Side-chain replacements in an antibody against a ribonuclease 3 domain

This site asks a binder to handle two kinds of chemistry at once: a helix carrying long, positively charged side chains, and neighboring strands with exposed hydrophobic ones. Covering the hydrophobic surface releases water, but covering a charge is costly unless something replaces its solvation. The target is the double-stranded RNA-binding domain (DRBM) of ribonuclease 3 from Azobacteroides pseudotrichonymphae genomovar. CFP2, and the binder is an antibody Fv.

Target sequence: NFKSKLFEWCQKHKILLQFQTLENFTDNNRNVVFQIQALLNNHIAGIGIGYSKRESQQHASQMTWRKIRT

Starting antibody: VH: EVQLVESGGGLVQPGRSLRLSCTASGFTFSDYYMSWVRQAPGKGLEWVAEINNFLGPVHTEYAESVKGRFTISRDDSKSIVYLQMNSLRTEDTALYYCTRESEIIVPKKANWLVAMDVWGKGTTVTVSS VL: DIQMTQSPSSVSASVGDRVTITCRASQSVEFTLNWYQQKPGKAPKLLIYAADSLQSGVPSRFSGSGSGTDFTLTISSLQPEDFASYFCQQYNPYYFTFGGGTKVEME

Predicted complex (target, then binder):
Amino acid sequence: NFKSKLFEWCQKHKILLQFQTLENFTDNNRNVVFQIQALLNNHIAGIGIGYSKRESQQHASQMTWRKIRT
Amino acid sequence: EVQLVESGGGLVQPGRSLRLSCTASGFTFSDYYMSWVRQAPGKGLEWVAEINNFLGPVHTEYAESVKGRFTISRDDSKSIVYLQMNSLRTEDTALYYCTRESEIIVPKKANWLVAMDVWGKGTTVTVSS
Amino acid sequence: DIQMTQSPSSVSASVGDRVTITCRASQSVEFTLNWYQQKPGKAPKLLIYAADSLQSGVPSRFSGSGSGTDFTLTISSLQPEDFASYFCQQYNPYYFTFGGGTKVEME
């Protein structure tokens, strides 16, 4: 779970993790697609989209994790 | 125009070192991951290394075949990515491409992915006695 | 590691032919499969991303399909400029793997 990994990493390193919902859009089948960005100490670190806010947070967390993992 | 230009290739003996450079232009370099991909003569493509678009600690990944011998680095002030190649072997002989990785949002898949959307022309490294 | 198997390794074809190239992953990559075209003496260029999305500037005669493990690149009517090598590529957060390539050459 990328969100959990990211949360734990941010706690360990005393980094403020925030998720910000951006403007939604629709896919070709009229389903709402959520867009969420992850911020580390107010810097945009990852963006995710999905059919729920939870899924979008996971995708944003995955992109962020890719940038910070060692 | 978006452009990547590699340099530093040449003929070297096994066990020696060589440093490749890739100069980027036409885009905001610091926003992108960069990779090196190589192609041995008459062969397919092999990913070699990647380096993140710095946000915190520098993150790098390497193909198993080069781990411990090659080091990727970047200088965002100069828009250059480097590949330091140590302990070179004959099997490292290849044309080395610099690539830009883009994180592409794909609405119809409700997700994102990575693709190498810009490539340089490559620089040739020949490792031979 | 995820292995990518392309077939055929080469195909001889004429202008106007329909050409189909397949790519199989050793485990599911969902939709994270890209296709690259490499003309002789040139660098590769991104052709298709996310299995079926055409990169900007790519002619509509190119199409991609598939998900999971089995993927197909199709050229509906081969043109002289399409004689080239084609590579599939998977991405995961830790590495990239390319297929072995398919050379499309003049019959």

All structures and changes in binding are computed predictions, with no measurement to confirm them. Numbering runs sequentially along each chain and follows no antibody scheme.

In the starting model, target R66 forms salt bridges with heavy E50, E101 and E103 and lies against heavy Y33 and light Y91. CDR-H2 and CDR-L3 meet target R69, while CDR-H3 reaches across the helix to the strands. Each trial is compared with the parent sequence, the best design up to that point.

The first trial is heavy N111R, in CDR-H3, where the asparagine rests against target H59 and hydrogen-bonds to it. Predicted binding is weaker. The variant cannot be placed reliably on the target, so its contacts are unknown, but arginine may be too long for this spot.

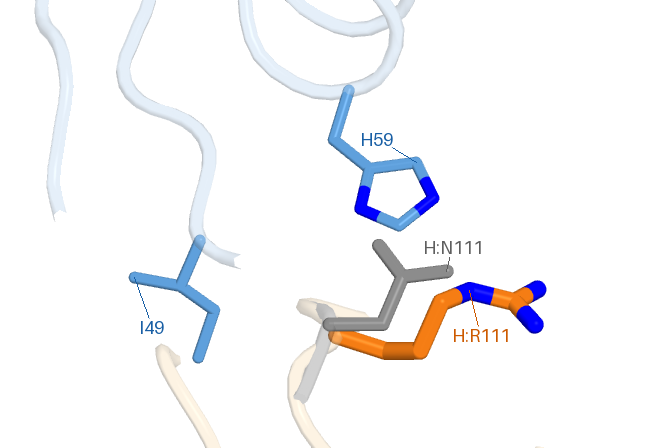
Heavy N111R near target I49 and H59, with the old side chain gray, the new one orange and target residues blue. Only one of the repeated predictions is pictured each time, with dashes for its possible hydrogen bonds; some don't hold up in repeat predictions, and the text doesn't count them.

Heavy E50T+N111F changes the same asparagine along with the CDR-H2 glutamate that pairs with target R66. The pair is predicted to bind more weakly. Again there is no trustworthy model of the complex, and the cost of removing the charge cannot be separated from that of adding the ring.

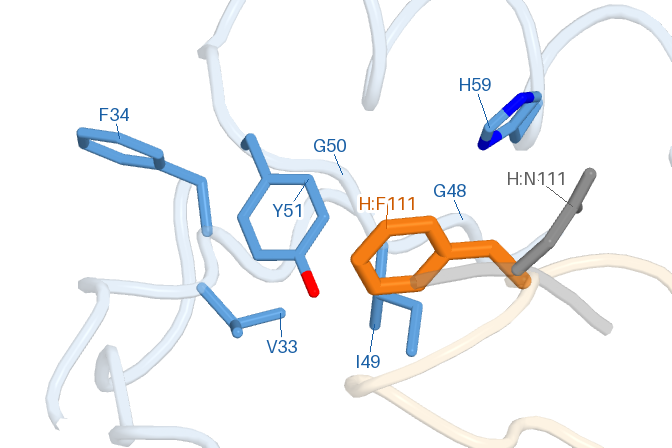
Heavy N111F, laid onto the earlier design's pose, near target V33, I49, Y51 and H59.

Next comes heavy Y33F + light Y91W. The heavy tyrosine, in CDR-H1, lies along target R66 and K67 and hydrogen-bonds to their backbone; the light one, in CDR-L3, touches and hydrogen-bonds to R66. Predicted binding is much stronger, and this becomes the parent sequence. Both new rings keep the packing without the hydrogen bonds, and heavy V114 loses contact with target R66. Perhaps the hydroxyls did not repay the cost of burial, or the broader indole covers the arginine better. Neither replacement can be credited alone.

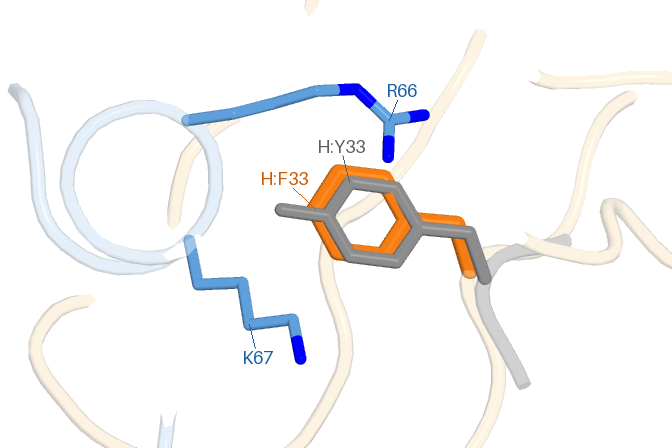
Heavy Y33F beside target R66 and K67.

Heavy N111H puts an imidazole in place of the amide that bonds to target H59. Predicted binding weakens. The histidine keeps the old contacts and adds a hydrogen bond to target Q62, so the contacts do not explain the loss. Its extra bulk may be hard to accommodate.

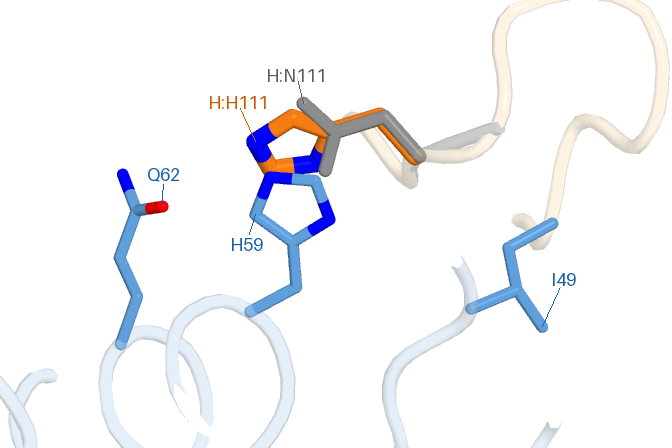
Heavy N111H with target I49, H59 and Q62.

Heavy A110W replaces a CDR-H3 alanine that sits against target G50 and Y51 and bonds through its backbone to target H59. The result is much weaker predicted binding. Yet the tryptophan retains these contacts and reaches target N31 and V33, while heavy W112 gains contact with target R66. Added contact evidently guarantees nothing, and the indole may strain a loop that fits closely with only a methyl group here.

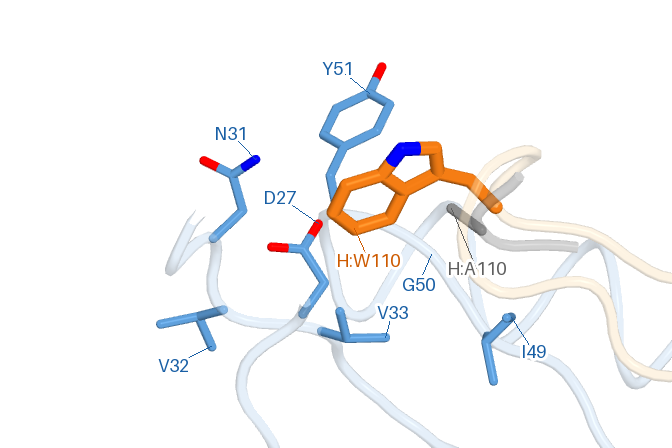
Heavy A110W among target N31, V33, G50 and Y51.

With heavy F33D, a carboxylate replaces the ring lying along target R66 and K67. Predicted binding is far weaker, and no dependable bound arrangement emerges. Although an acid seems a natural partner for basic residues, this position probably needs to cover their long hydrocarbon stems, which a ring can do and a short aspartate cannot.

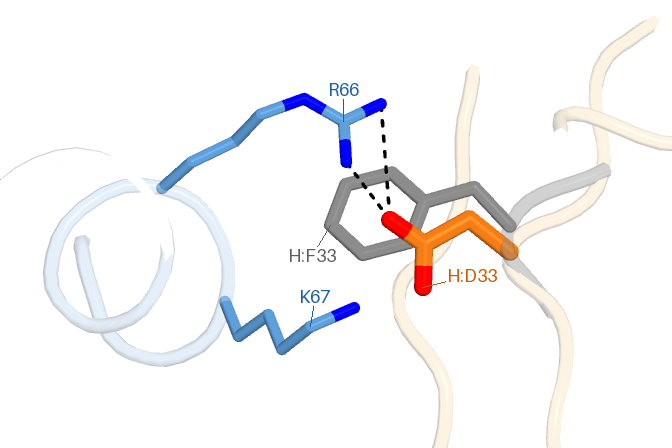
Heavy F33D beside target R66 and K67.

Light Y94M exchanges a CDR-L3 ring that leans on target R69 for a flexible chain. Predicted binding is essentially unchanged, and the parent sequence stays. Methionine only grazes the arginine, suggesting that the ring's contact contributes little.

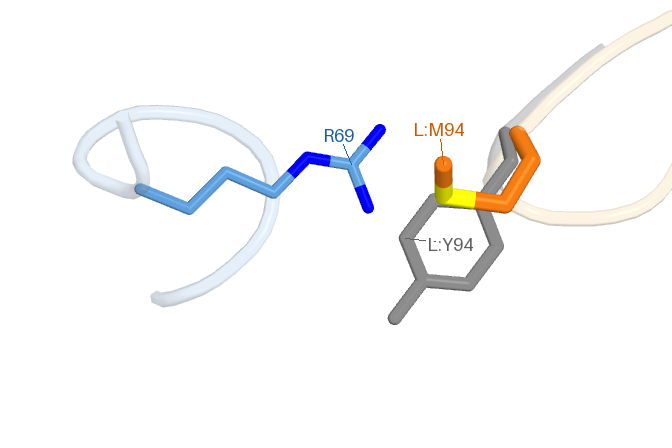
Light Y94M next to target R69.

Heavy H59Q alters the antibody's own H59, in CDR-H2, which lies against target R69 and hydrogen-bonds to it. Here predicted binding is weaker. Glutamine keeps the contact but loses the hydrogen bond, plausibly because the more rigid imidazole holds its polar atoms in a better position.

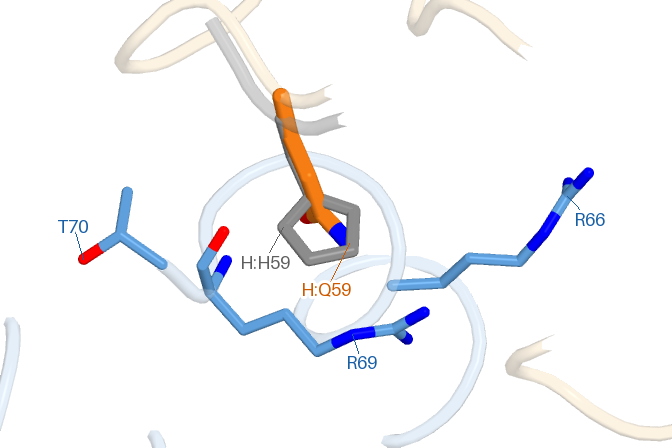
Heavy H59Q with target R66, R69 and T70.

Light P93M replaces a CDR-L3 proline whose contact is a backbone hydrogen bond to target R69. Predicted binding is stronger, and the replacement is carried forward. Methionine preserves that bond and settles against target Q62 and R66, although the salt bridge from heavy E61 to target R69 is lost. The gain could come from reaching the helix or from lifting proline's constraint on the loop.

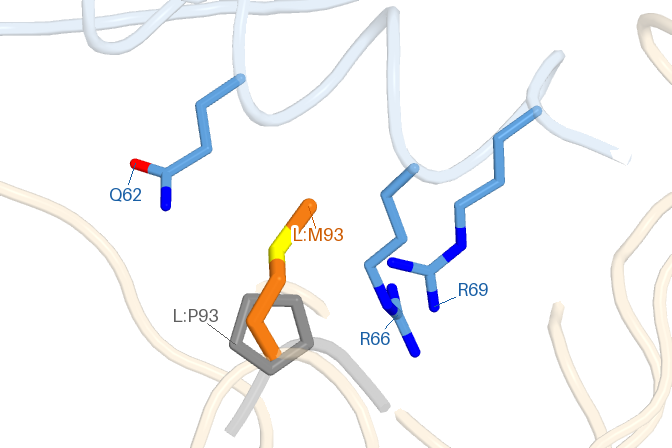
Light P93M with target Q62, R66 and R69.

Heavy P57F changes a CDR-H2 proline that touches target I68 and T70. This gives stronger predicted binding and a new parent sequence. The ring meets target W9, I15 and I68, a hydrophobic patch that should suit phenylalanine. Nearby contacts shift too: heavy F54 gains target I44, A45 and K67, heavy L55 leaves A45 and K67, and heavy N52 loses its bond to the K67 backbone. The benefit may therefore belong partly to the rearranged loop.

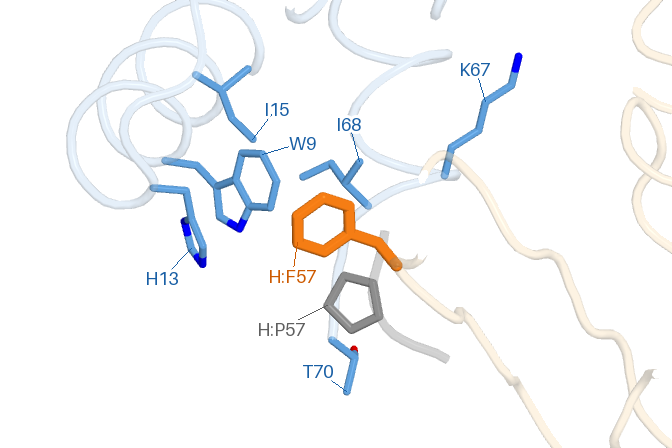
Heavy P57F among target W9, I15, I68 and T70.

Heavy N111E puts a longer, acidic side chain where asparagine meets target H59. Binding is predicted to be weaker. Glutamate still touches and hydrogen-bonds to the histidine, so the contacts offer no explanation. Since both charges have now fared worse here, size is the likelier common cause.

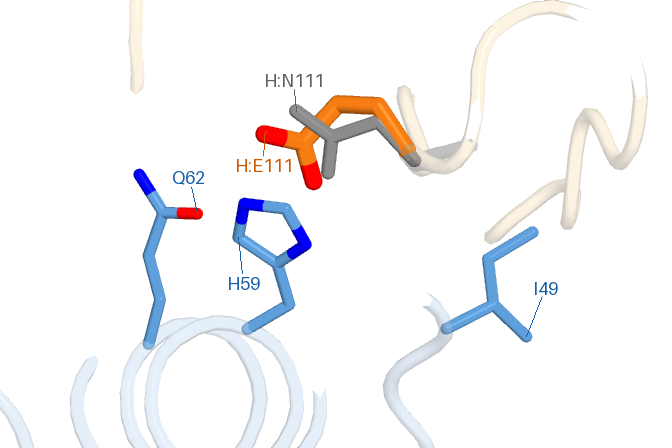
Heavy N111E near target I49, H59 and Q62.

Heavy E103W replaces a CDR-H3 glutamate that rests on target M63 and forms salt bridges with target R66 and K67. Weaker predicted binding follows. Tryptophan touches target I47 and M63, but the salt bridges disappear, heavy I105 loses target I47, and heavy W112 no longer lies against target H59. The indole seems to sacrifice charge pairing while displacing its neighbors.

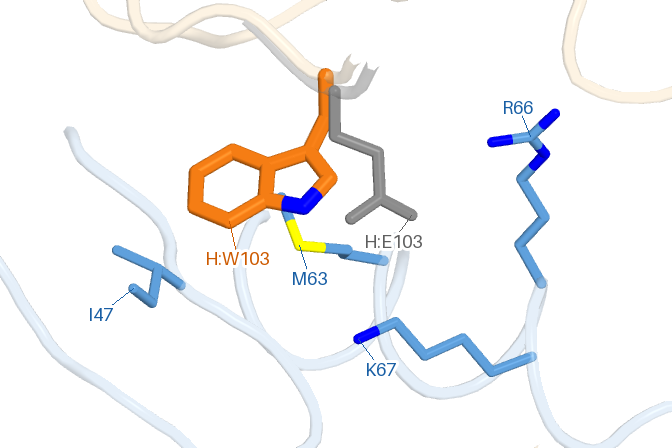
Heavy E103W with target I47, M63, R66 and K67.

Light M93S shortens the methionine, which in the current parent sequence touches target Q62 and keeps its backbone bond to target R69. Predicted binding is about the same, so methionine stays. Serine retains the backbone bond and hydrogen-bonds to target Q62. This suggests that the earlier gain came from removing proline or engaging Q62 in some way, with hydrophobic bulk being optional.

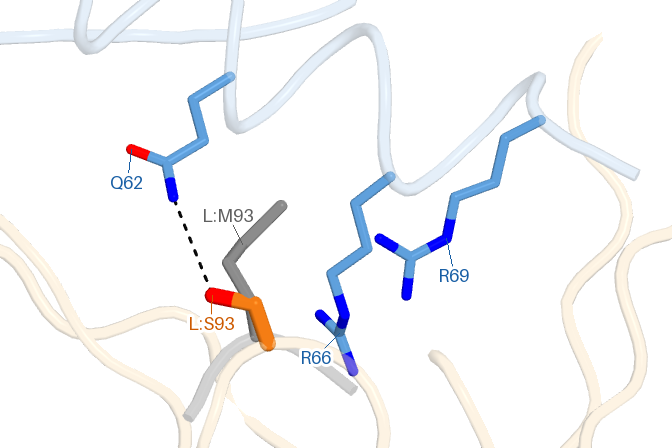
Light M93S with target Q62, R66 and R69.

Heavy E101Q + light M93F changes that same methionine and neutralizes a CDR-H3 glutamate paired with target R66. Predicted binding holds level, and neither replacement is kept. Glutamine hydrogen-bonds to R66, phenylalanine spreads over target F2, Q62, W65, R66 and R69, and heavy V114 regains R66. Both changes may be neutral, or extra packing may offset the lost charge.

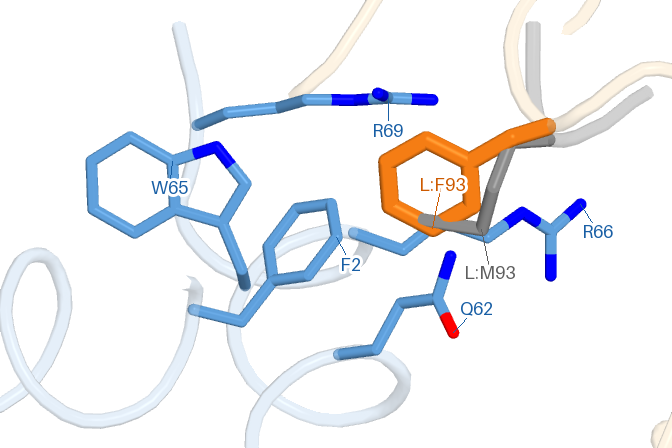
Light M93F among target F2, Q62, W65, R66 and R69.

Heavy V58Q+V106I changes a CDR-H2 valine that brushes target R69 and T70 and a CDR-H3 valine that skims target I49. There is no appreciable change in predicted binding, and the parent sequence stands. Heavy V114 again picks up target R66, but both new side chains remain at the margin, probably too peripheral to matter.

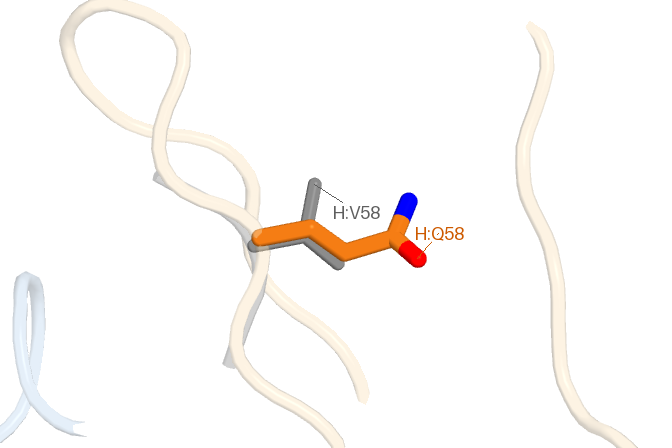
Heavy V58Q, with no target residue close enough to be drawn.

Heavy N111Y sets a phenol ring where asparagine bonds to target H59. Predicted binding comes out weaker. Tyrosine loses H59 and makes only glancing contact with target I49. Heavy A110 also loses its backbone bond to that histidine, and heavy W112 its packing against it, as though the larger residue pushes the loop away.

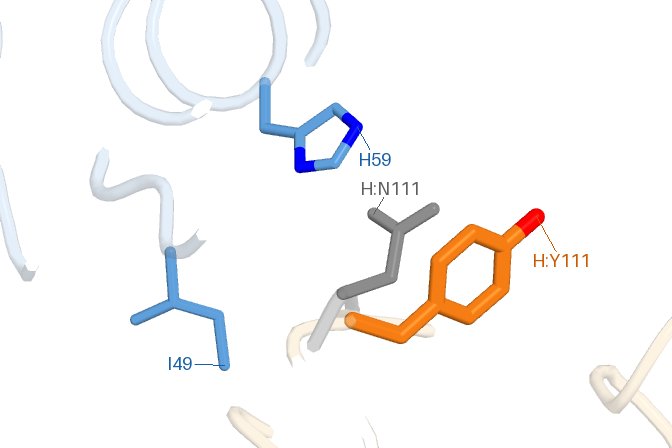
Heavy N111Y near target I49 and H59.

The best design overall carries heavy Y33F+P57F and light Y91W+P93M. Its interface is modelled with confidence, and its predicted binding is much stronger than that of the starting antibody.

Final antibody: VH: EVQLVESGGGLVQPGRSLRLSCTASGFTFSDYFMSWVRQAPGKGLEWVAEINNFLGFVHTEYAESVKGRFTISRDDSKSIVYLQMNSLRTEDTALYYCTRESEIIVPKKANWLVAMDVWGKGTTVTVSS VL: DIQMTQSPSSVSASVGDRVTITCRASQSVEFTLNWYQQKPGKAPKLLIYAADSLQSGVPSRFSGSGSGTDFTLTISSLQPEDFASYFCQQWNMYYFTFGGGTKVEME

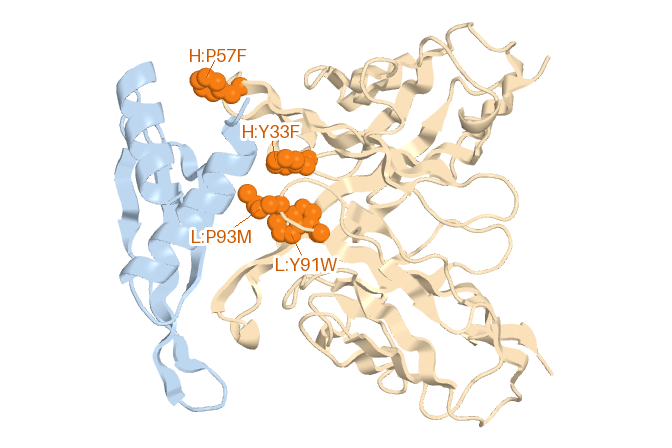
The whole final complex, with the target pale blue, the antibody pale orange and side chains that differ from the start as orange spheres.

The predictions favor a binder that surrounds target R66 and K67 with both rings and acids: phenylalanine at heavy 33 and tryptophan at light 91, introduced together, and glutamates at heavy 50, 101 and 103, with the clearest evidence for 103. They also favor phenylalanine at heavy 57 for the patch around target W9, I15 and I68, and histidine over glutamine at heavy 59 against target R69. Light 93 does well with methionine or serine, both of which reach target Q62, while light 94 and heavy 58 and 106 tolerate the replacements tried.

Where CDR-H3 passes target G50, Y51 and H59, the predictions favor small residues, alanine at heavy 110 and asparagine at heavy 111. They argue against adding bulk there, placing an acid at heavy 33, or trading the charge at heavy 103 for a large ring.